How can a helical minibinder grip a β-sheet surface where greasy side chains lie among histidines and charged groups? It has to cover the hydrophobic parts without leaving polar groups buried and unpaired. The target here is a lipid/polyisoprenoid-binding YceI-like domain-containing protein from Streptomyces.

Target sequence: MGAATALVQLLSENPQLPVASWSVGEFALHGHLHDGGFGALGRYAGVLGGSIRPGVDFRLDGRALRAHRLSATWRDIPVQVEVILPVAAESAVAA

Starting binder: SNGSPENDEEVKAVLRDALRRLRDFINNNEVSDEIREEIQNAQPVIFYAIYYVASTEAVRYVLRLLEALAQHGVVRDLFRPYIEQLRRLLRERQ

Co-folded model of the target and the binder:
């Protein structure tokens, strides 16, 4: 089963999932969440399984930022979903 | 393009194309773990620049990441057009 078919199935079967921007490769899927923070990422984890790990930290526009990445395998297709959140001590902890 | 605010859409178009090409490359090619990790680490920064802020600082940061990636000969030609386009667009902002 190809990655594009898997994505169509994922989204069709789970219409409640938050909207993401998807990059569809031949063998993998990469989603980026624009909104919803850890809650949105958690909804994807509930469907996909896998694990959430912090990715890269970077500093731009006076903000410390951290990517958070869900890595899972869904129906034999590797899937990553990322959201970028501020690393402000109080705001990042509340997530 | 005749001023820094006016080329924001052109900058974002370059960044979107670069992000797509990086994802396609990593999804469809065998690369060393080092190159794979560097590409994966650049993706969220590029994404941030496209969708949250295309500030000159963010574009310079992305440019530095692409220049570092281009030190790897196997991907140099992939990144070179984006590096050249971003350098031009940054100069136009000044």
């Amino acid at each position: 089963m190809g990655a594009a078919t898997a994505l169509v199935q994922l989204l069709s079967e789970n219409p409640q999932l938050p909207v993401a921007s998807w990059s569809v490769g031949e063998f993998a899927l990469h989603g980026h969440l624009h909104d919803g923070g850890f809650g949105a990422l958690g909804r994807y984890a509930g469907v996909l399984g896998g694990s959430i790990r912090p990715g890269v930290d970077f500093r731009l526009d006076g903000r410390a930022l951290r990517a958070h990445r869900l890595s899972a395998t869904w129906r034999d297709i590797p899937v990553q979903v990322e959201v970028i959140l501020p690393v402000a001590a109080e705001s990042a902890v509340a997530a | 393009s005749n001023g820094s605010p006016e080329n924001d859409e052109e900058v974002k178009a370059v960044l979107r194309d670069a992000l797509r090409r990086l994802r396609d490359f990593i999804n469809n090619n065998e690369v060393s773990d080092e190159i794979r990790e560097e590409i994966q680490n650049a993706q969220p920064v590029i994404f941030y620049a496209i969708y949250y802020v295309a500030s000159t600082e963010a574009v310079r940061y992305v440019l530095r990441l692409l220049e570092a990636l281009a030190q790897h000969g196997v991907v140099r030609d992939l990144f070179r057009p984006y590096i050249e386009q971003l350098r031009r667009l940054l100069r136009e902002r000044q």

Every structure and every effect on binding described here comes from computation, not experiment.

At the start, the binder's helix 2 lies across the target's strands, helix 1 reaches target S23 and H32, and helix 3 covers target L60. Each trial makes one or more replacements in the parent sequence, meaning the best binder so far. Replaced residues always belong to the binder.

Q: R23 in helix 1 touches target S23 and hydrogen-bonds to H32. N41 in helix 2 rests on target V56, while E57 in helix 3 meets target L60 and bonds to the backbone of D61. What do R23L, N41I and E57K do together?

A: Predicted binding is reduced. The variant cannot be placed reliably on the target, so its contacts are unknown, and no single replacement can be blamed.

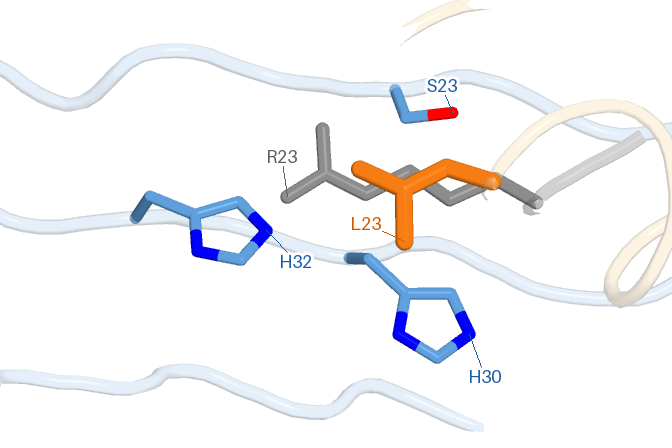
R23L is shown with the old side chain in gray, the new one in orange and target S23, H30 and H32 in blue. Dashes in these pictures mark polar contacts in a single prediction; the text follows the consensus of the predictions, so the two can differ.

Q: N28 in helix 1 grazes target E26. In helix 2, F47 contacts target H32, H34 and I84, and Y48 covers target F58, L60 and L65 while hydrogen-bonding to D61. How do N28Y, F47S and Y48L fare?

A: The variant scores below the parent sequence, and its position is uncertain. Removing two aromatic rings may cost too much packing, though the three effects cannot be separated.

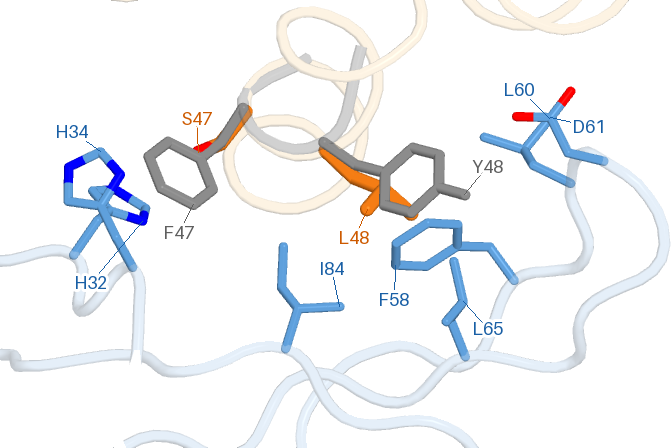
Y48L and F47S are overlaid on the parent's pose beside target H32, H34, F58, L60 and D61.

Q: What if R23L is made alone, removing the arginine that meets target S23 and H32?

A: Predicted binding is greatly improved, and this becomes the parent sequence. L23 nestles against target S23, A28, L29 and H30. Binder N27 also gains target A28, and binder Q43 reaches target H30 and R69. Leucine probably suits this patch because it is cheaper to bury than a charged group. The first trial's loss therefore seems to involve N41I, E57K or both.

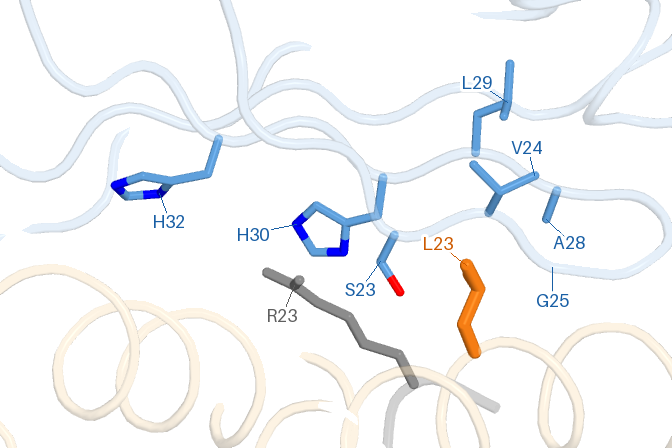
R23L appears among target S23, A28, L29, H30 and H32.

Q: With L23 on that patch, N27 against target A28 and helix 3's Y61 on target L60, what follows from L23F, N27Q and Y61K?

A: The result is a much poorer predicted binder, with no dependable placement. Phenylalanine may crowd the patch, or lysine may cover target L60 less well than a ring does.

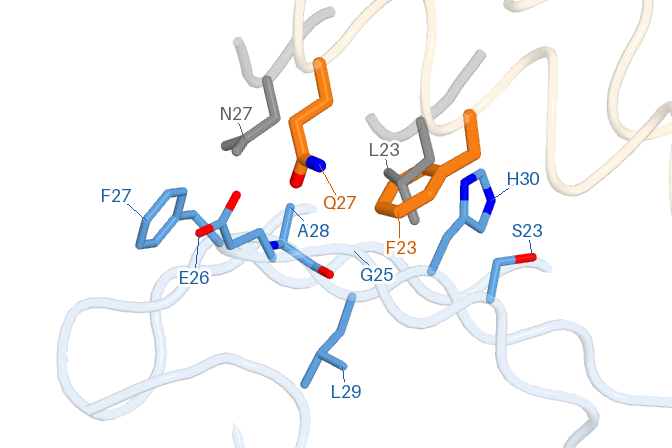
L23F and N27Q are drawn near target S23, A28, L29 and H30.

Q: L19 in helix 1 contacts target S23, and P44 in helix 2 sits against target A67, E82 and I84. What is the effect of L19H with P44F?

A: The pair is expected to reduce affinity sharply. H19 hydrogen-bonds to target S23 and H30, and F44 meets target H30, A67, R69 and E82, but binder Q40 and Q43 lose their bonds to R69. A large ring in place of compact proline may shift the helix, although H19 could also contribute.

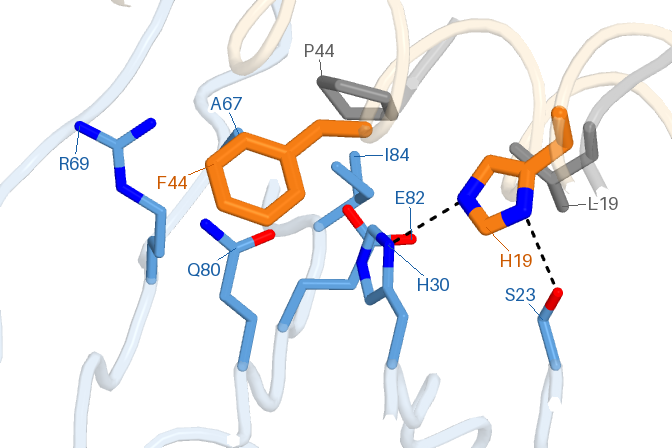
P44F and L19H are shown with target S23, H30, A67, R69 and E82.

Q: R20 in helix 1 only brushes target S23 and V24. Does R20H change anything?

A: It scores below the parent sequence. H20 makes no lasting contact, binder L23 leaves target A28 and L29, and binder D24 loses a bond to the backbone of target E26. Arginine may help position helix 1 indirectly.

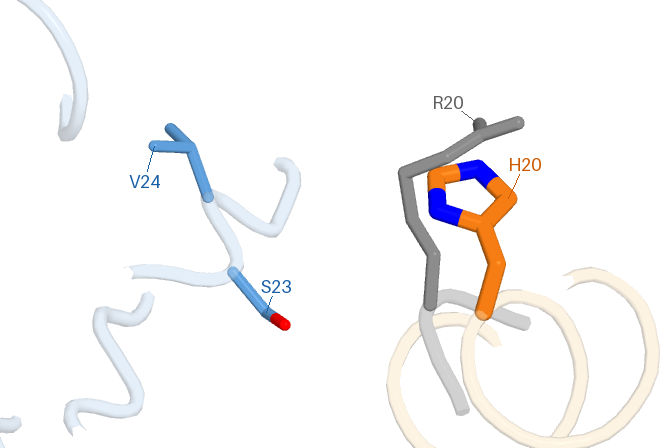
R20H is seen beside target S23 and V24.

Q: What happens when L19Q puts an amide in place of the leucine touching target S23?

A: Predicted binding is essentially unchanged, and the parent sequence stays. Q19 skims target S23 and H30. Helix 1 gains contacts with target E26 and F27, while helix 2 loses packing against target H30 and E82, so the changes may cancel.

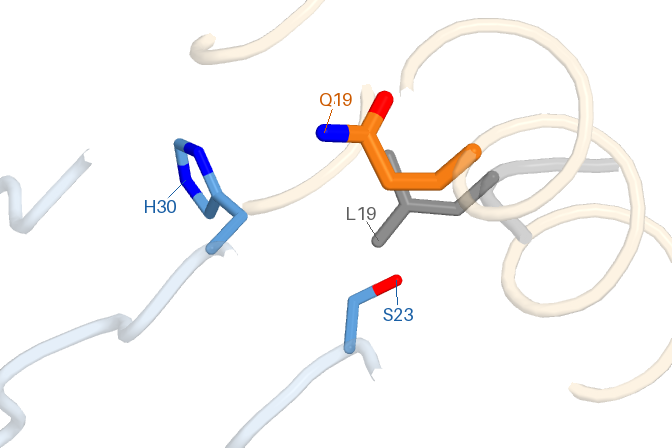
L19Q is drawn with target S23 and H30.

Q: In helix 2, the backbone of Q40 hydrogen-bonds to target R69, and V45 leans on target F58. How does Q40M with V45F compare?

A: It scores far below the parent sequence, and no trustworthy pose emerges. Phenylalanine may be too large for valine's space, but its effect is not isolated.

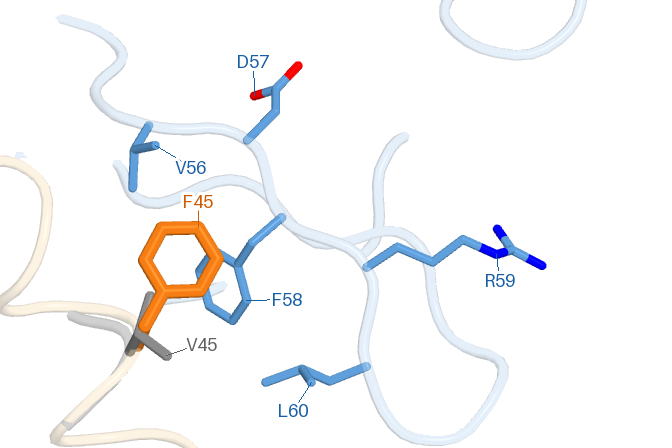
V45F is superimposed on the parent's pose near target V56, F58 and L60.

Q: N27 in helix 1 rests against target A28. What does adding a negative charge through N27D do?

A: Predicted binding is greatly reduced. D27 keeps target A28 and adds a hydrogen bond to H30, while binder L23 loses target A28 and L29 and binder D24 loses its bond to target E26. In this sequence, the new bond apparently fails to repay the rearrangement.

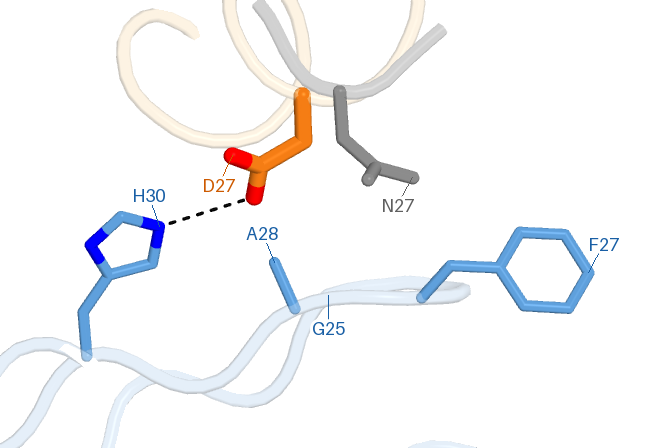
N27D appears beside target G25, F27, A28 and H30.

Q: L23 spans target S23, A28, L29 and H30. How does its isomer perform in L23I?

A: The variant is a poorer predicted binder. I23 retains only target A28 and H30. Branching closer to the backbone probably fits the patch less well, even though the side chain remains hydrophobic.

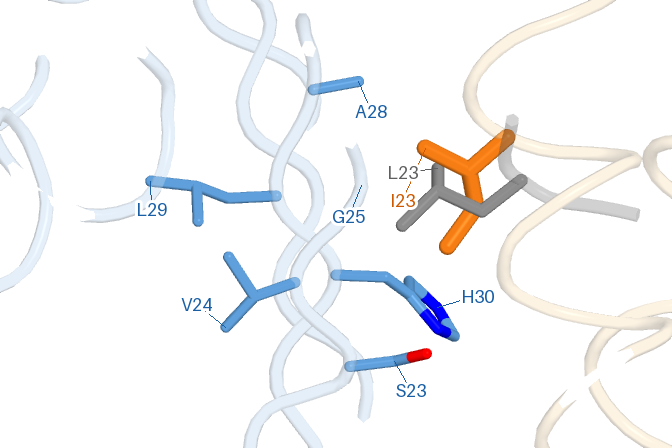
L23I is shown against target S23, A28, L29 and H30.

Q: N41 touches target V56. E57 contacts target L60 and bonds to the backbone of D61, close to that residue's like charge. What comes of N41D with E57P?

A: A large drop in affinity is expected. D41 still touches target V56, but P57 hardly reaches L60 and lacks the backbone bond, and binder Q43 releases target R69. Proline's short reach or a charge beside valine could outweigh any relief from repulsion.

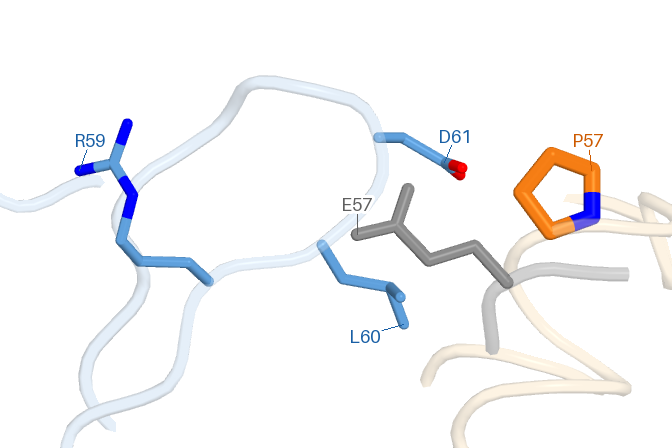
E57P is drawn next to target R59, L60 and D61.

Q: In helix 2, Q43 hydrogen-bonds to target H30 and R69, and F47 now lies on target H30 and H32. F79 in helix 4 has no persistent target contact. What do Q43S, F47A and F79V yield?

A: They give a much poorer predicted binder whose placement is unresolved. The smaller side chains may thin the interface, and V79 might disturb the binder's own fold.

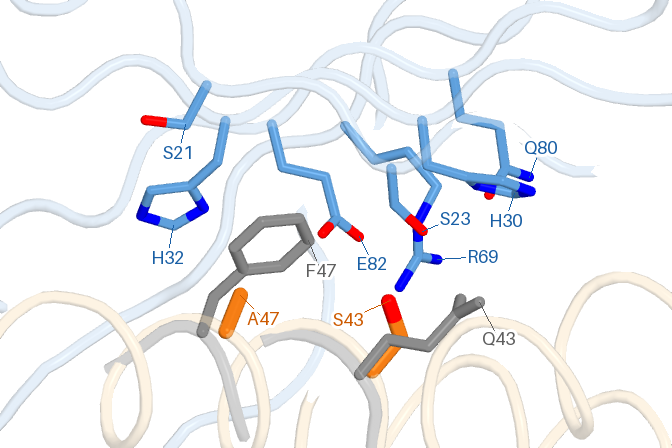
F47A and Q43S appear with target H30, H32, R69 and E82.

Q: What if F47N alone replaces the ring lying on target H30 and H32?

A: This variant scores above the parent sequence and takes its place. N47 keeps contact with target H32 and hydrogen-bonds to E82. Binder Y61 gains target F58, although binder Q43 loses its bond to target R69. A hydrogen-bond donor plausibly suits the nearby carboxylate better than a nonpolar ring.

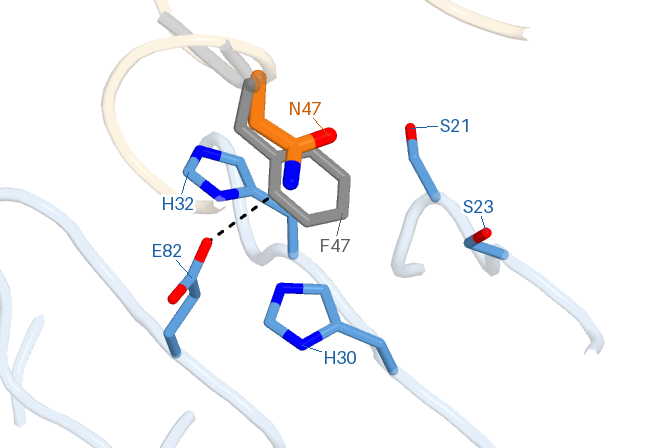
F47N is shown among target H30, H32 and E82.

Q: R20 still makes only glancing contact with target S23 and V24. How does R20H behave now that the binder carries N47?

A: Predicted binding is strongly reduced. H20 hydrogen-bonds to target S23, but binder L23 loses target S23, A28 and L29. The local gain may come at the expense of the neighboring helical turn.

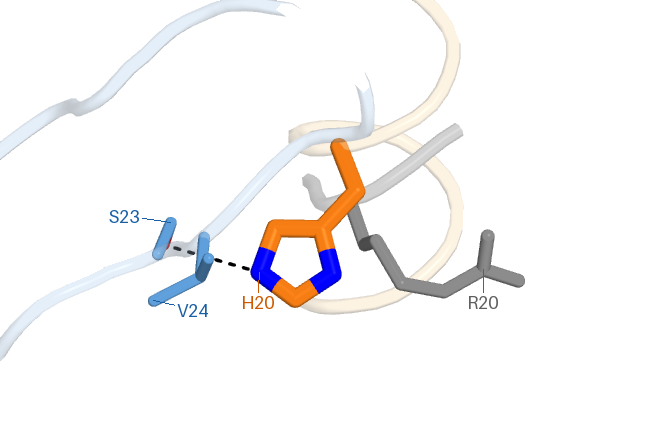
R20H is pictured with target S23 and V24.

Q: And what if R20S puts a small side chain at this position beside target S23 and V24?

A: It scores far below the parent sequence. S20 just grazes target S23, binder L23 loses target A28 and L29, and binder N27 also leaves A28. Together, these trials suggest that arginine supports the seating of helix 1, though its own contacts do not show how.

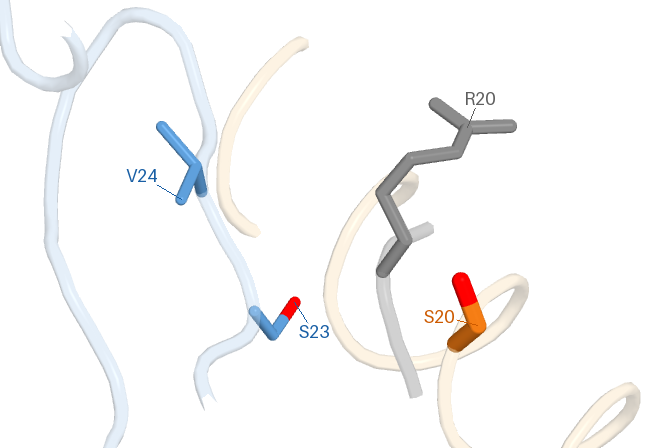
R20S is displayed near target S23 and V24.

Q: N27 contacts target A28, while V53, in the loop after helix 2, has no stable target partner. What results from N27D with V53S?

A: The pair is expected to enhance affinity, and both replacements enter the parent sequence. D27 again bonds to target H30, and S53 lightly touches target D61. Binder L23 loses packing, but binder Q43 regains target R69 and binder P44 gains target V56 and F58. Since N27D fares badly in the earlier trial, its effect may depend on N47 or S53, or S53 may supply the gain.

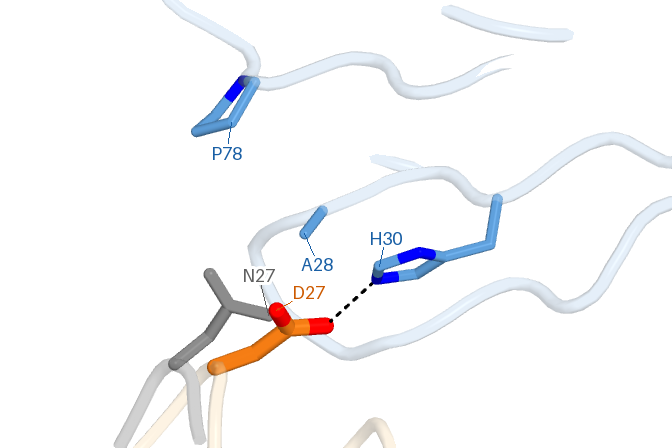
N27D is drawn with target A28, H30 and P78.

Q: N41 remains on target V56, and E57 on target L60 and the backbone of D61. How do two methionines, N41M and E57M, perform?

A: Predicted binding is much reduced. M41 keeps target V56, M57 scarcely meets target L60 and D61, and binder D27 loses target A28. Losing glutamate's hydrogen bond is a plausible cause, but position 41 changes too.

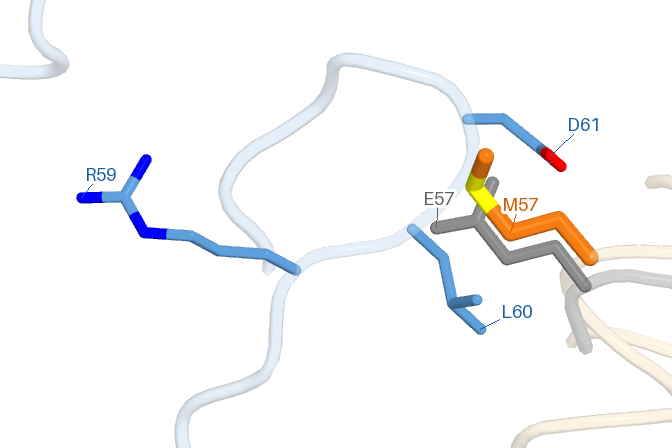
E57M appears alongside target R59, L60 and D61.

Q: Q43 in helix 2 hydrogen-bonds to target R69. What does Q43Y do?

A: It makes a poorer predicted binder. Y43 lies against target H30 and E82, but neither it nor binder Q40 bonds to target R69, and binder Y51 loses its bond to target S21. The ring's packing seemingly cannot make up for those polar links.

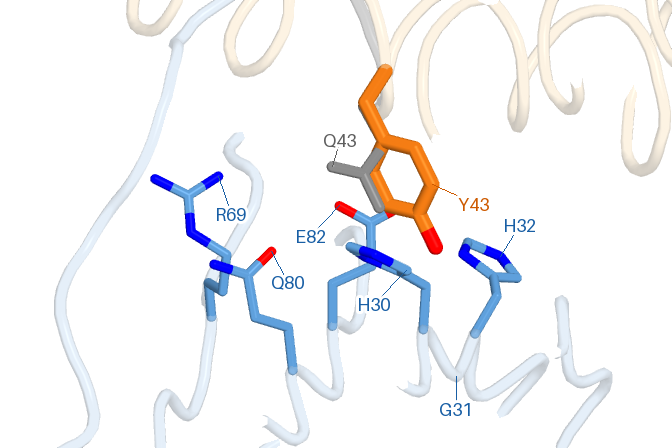
Q43Y is shown near target H30, R69 and E82.

Q: D24 in helix 1 skims target G25, D27 touches target A28 and bonds to H30, and N47 bonds to target H32 and E82. What follows from D24I, D27E and N47R?

A: Predicted binding is improved, and all three are kept. I24 has no consistent target contact. E27 hydrogen-bonds to the backbone of target E26, F27 and A28, while R47 rests on target H32 and forms a salt bridge with E82. Binder S53 gains a bond to target D61, though the bonds to target R69 disappear. Longer reach and charge pairing probably help, but no replacement can be credited alone.

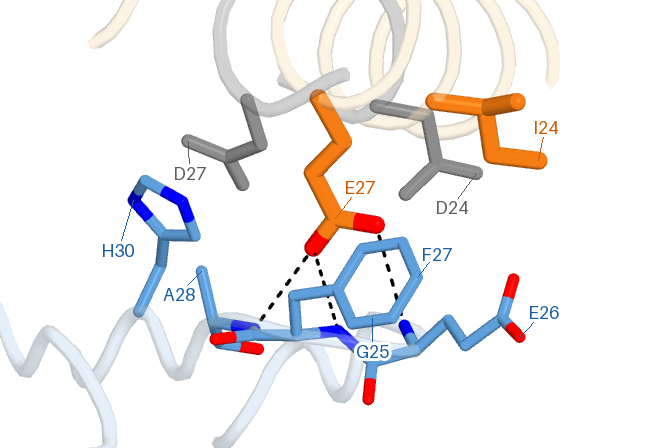
D27E and D24I are drawn beside target G25, E26, F27, A28 and H30.

The best design overall carries R23L, D24I, N27E, F47R and V53S relative to the start, and it is a far better predicted binder with a confidently modelled interface.

Final binder: SNGSPENDEEVKAVLRDALRRLLIFIENNEVSDEIREEIQNAQPVIRYAIYYSASTEAVRYVLRLLEALAQHGVVRDLFRPYIEQLRRLLRERQ

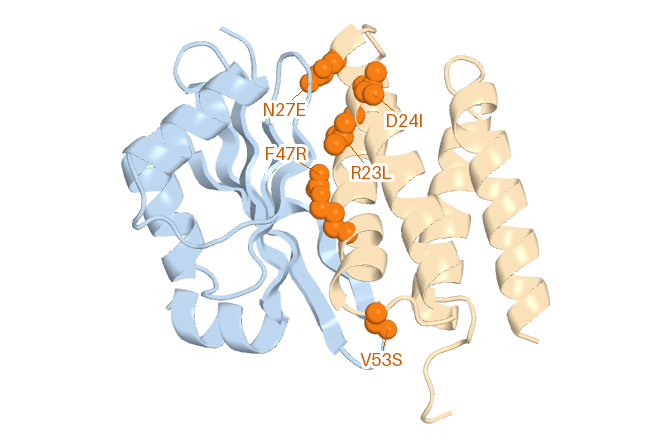
The whole final complex shows the target in pale blue, the binder in pale orange and side chains that differ from the start as orange spheres.

For this target, the predictions favor hydrophobic coverage bordered by well-placed polar groups. Binder V45, Y48, A58 and Y61 cover the patch formed by target F58, L60 and L65. Compact P44 fits against target A67 and I84, and binder Y51 and Y52 lie over target H32. At binder position 23, leucine is preferred to arginine or isoleucine.

Among polar contacts, the predictions favor a hydrogen-bond donor or positive charge at binder position 47, facing target E82. The best design also has glutamate at 27 to reach the target's loop backbone, hydroxyl-bearing residues at 48, 53 and 55 around target D61, and E57 bonded to that aspartate's backbone.

The predictions argue against replacing binder R20 with histidine or serine, despite its sparse contacts, and against tyrosine at 43. Phenylalanine at 44 or 45 and joint changes at 41 and 57 also look unfavorable, though that evidence comes only from combined replacements.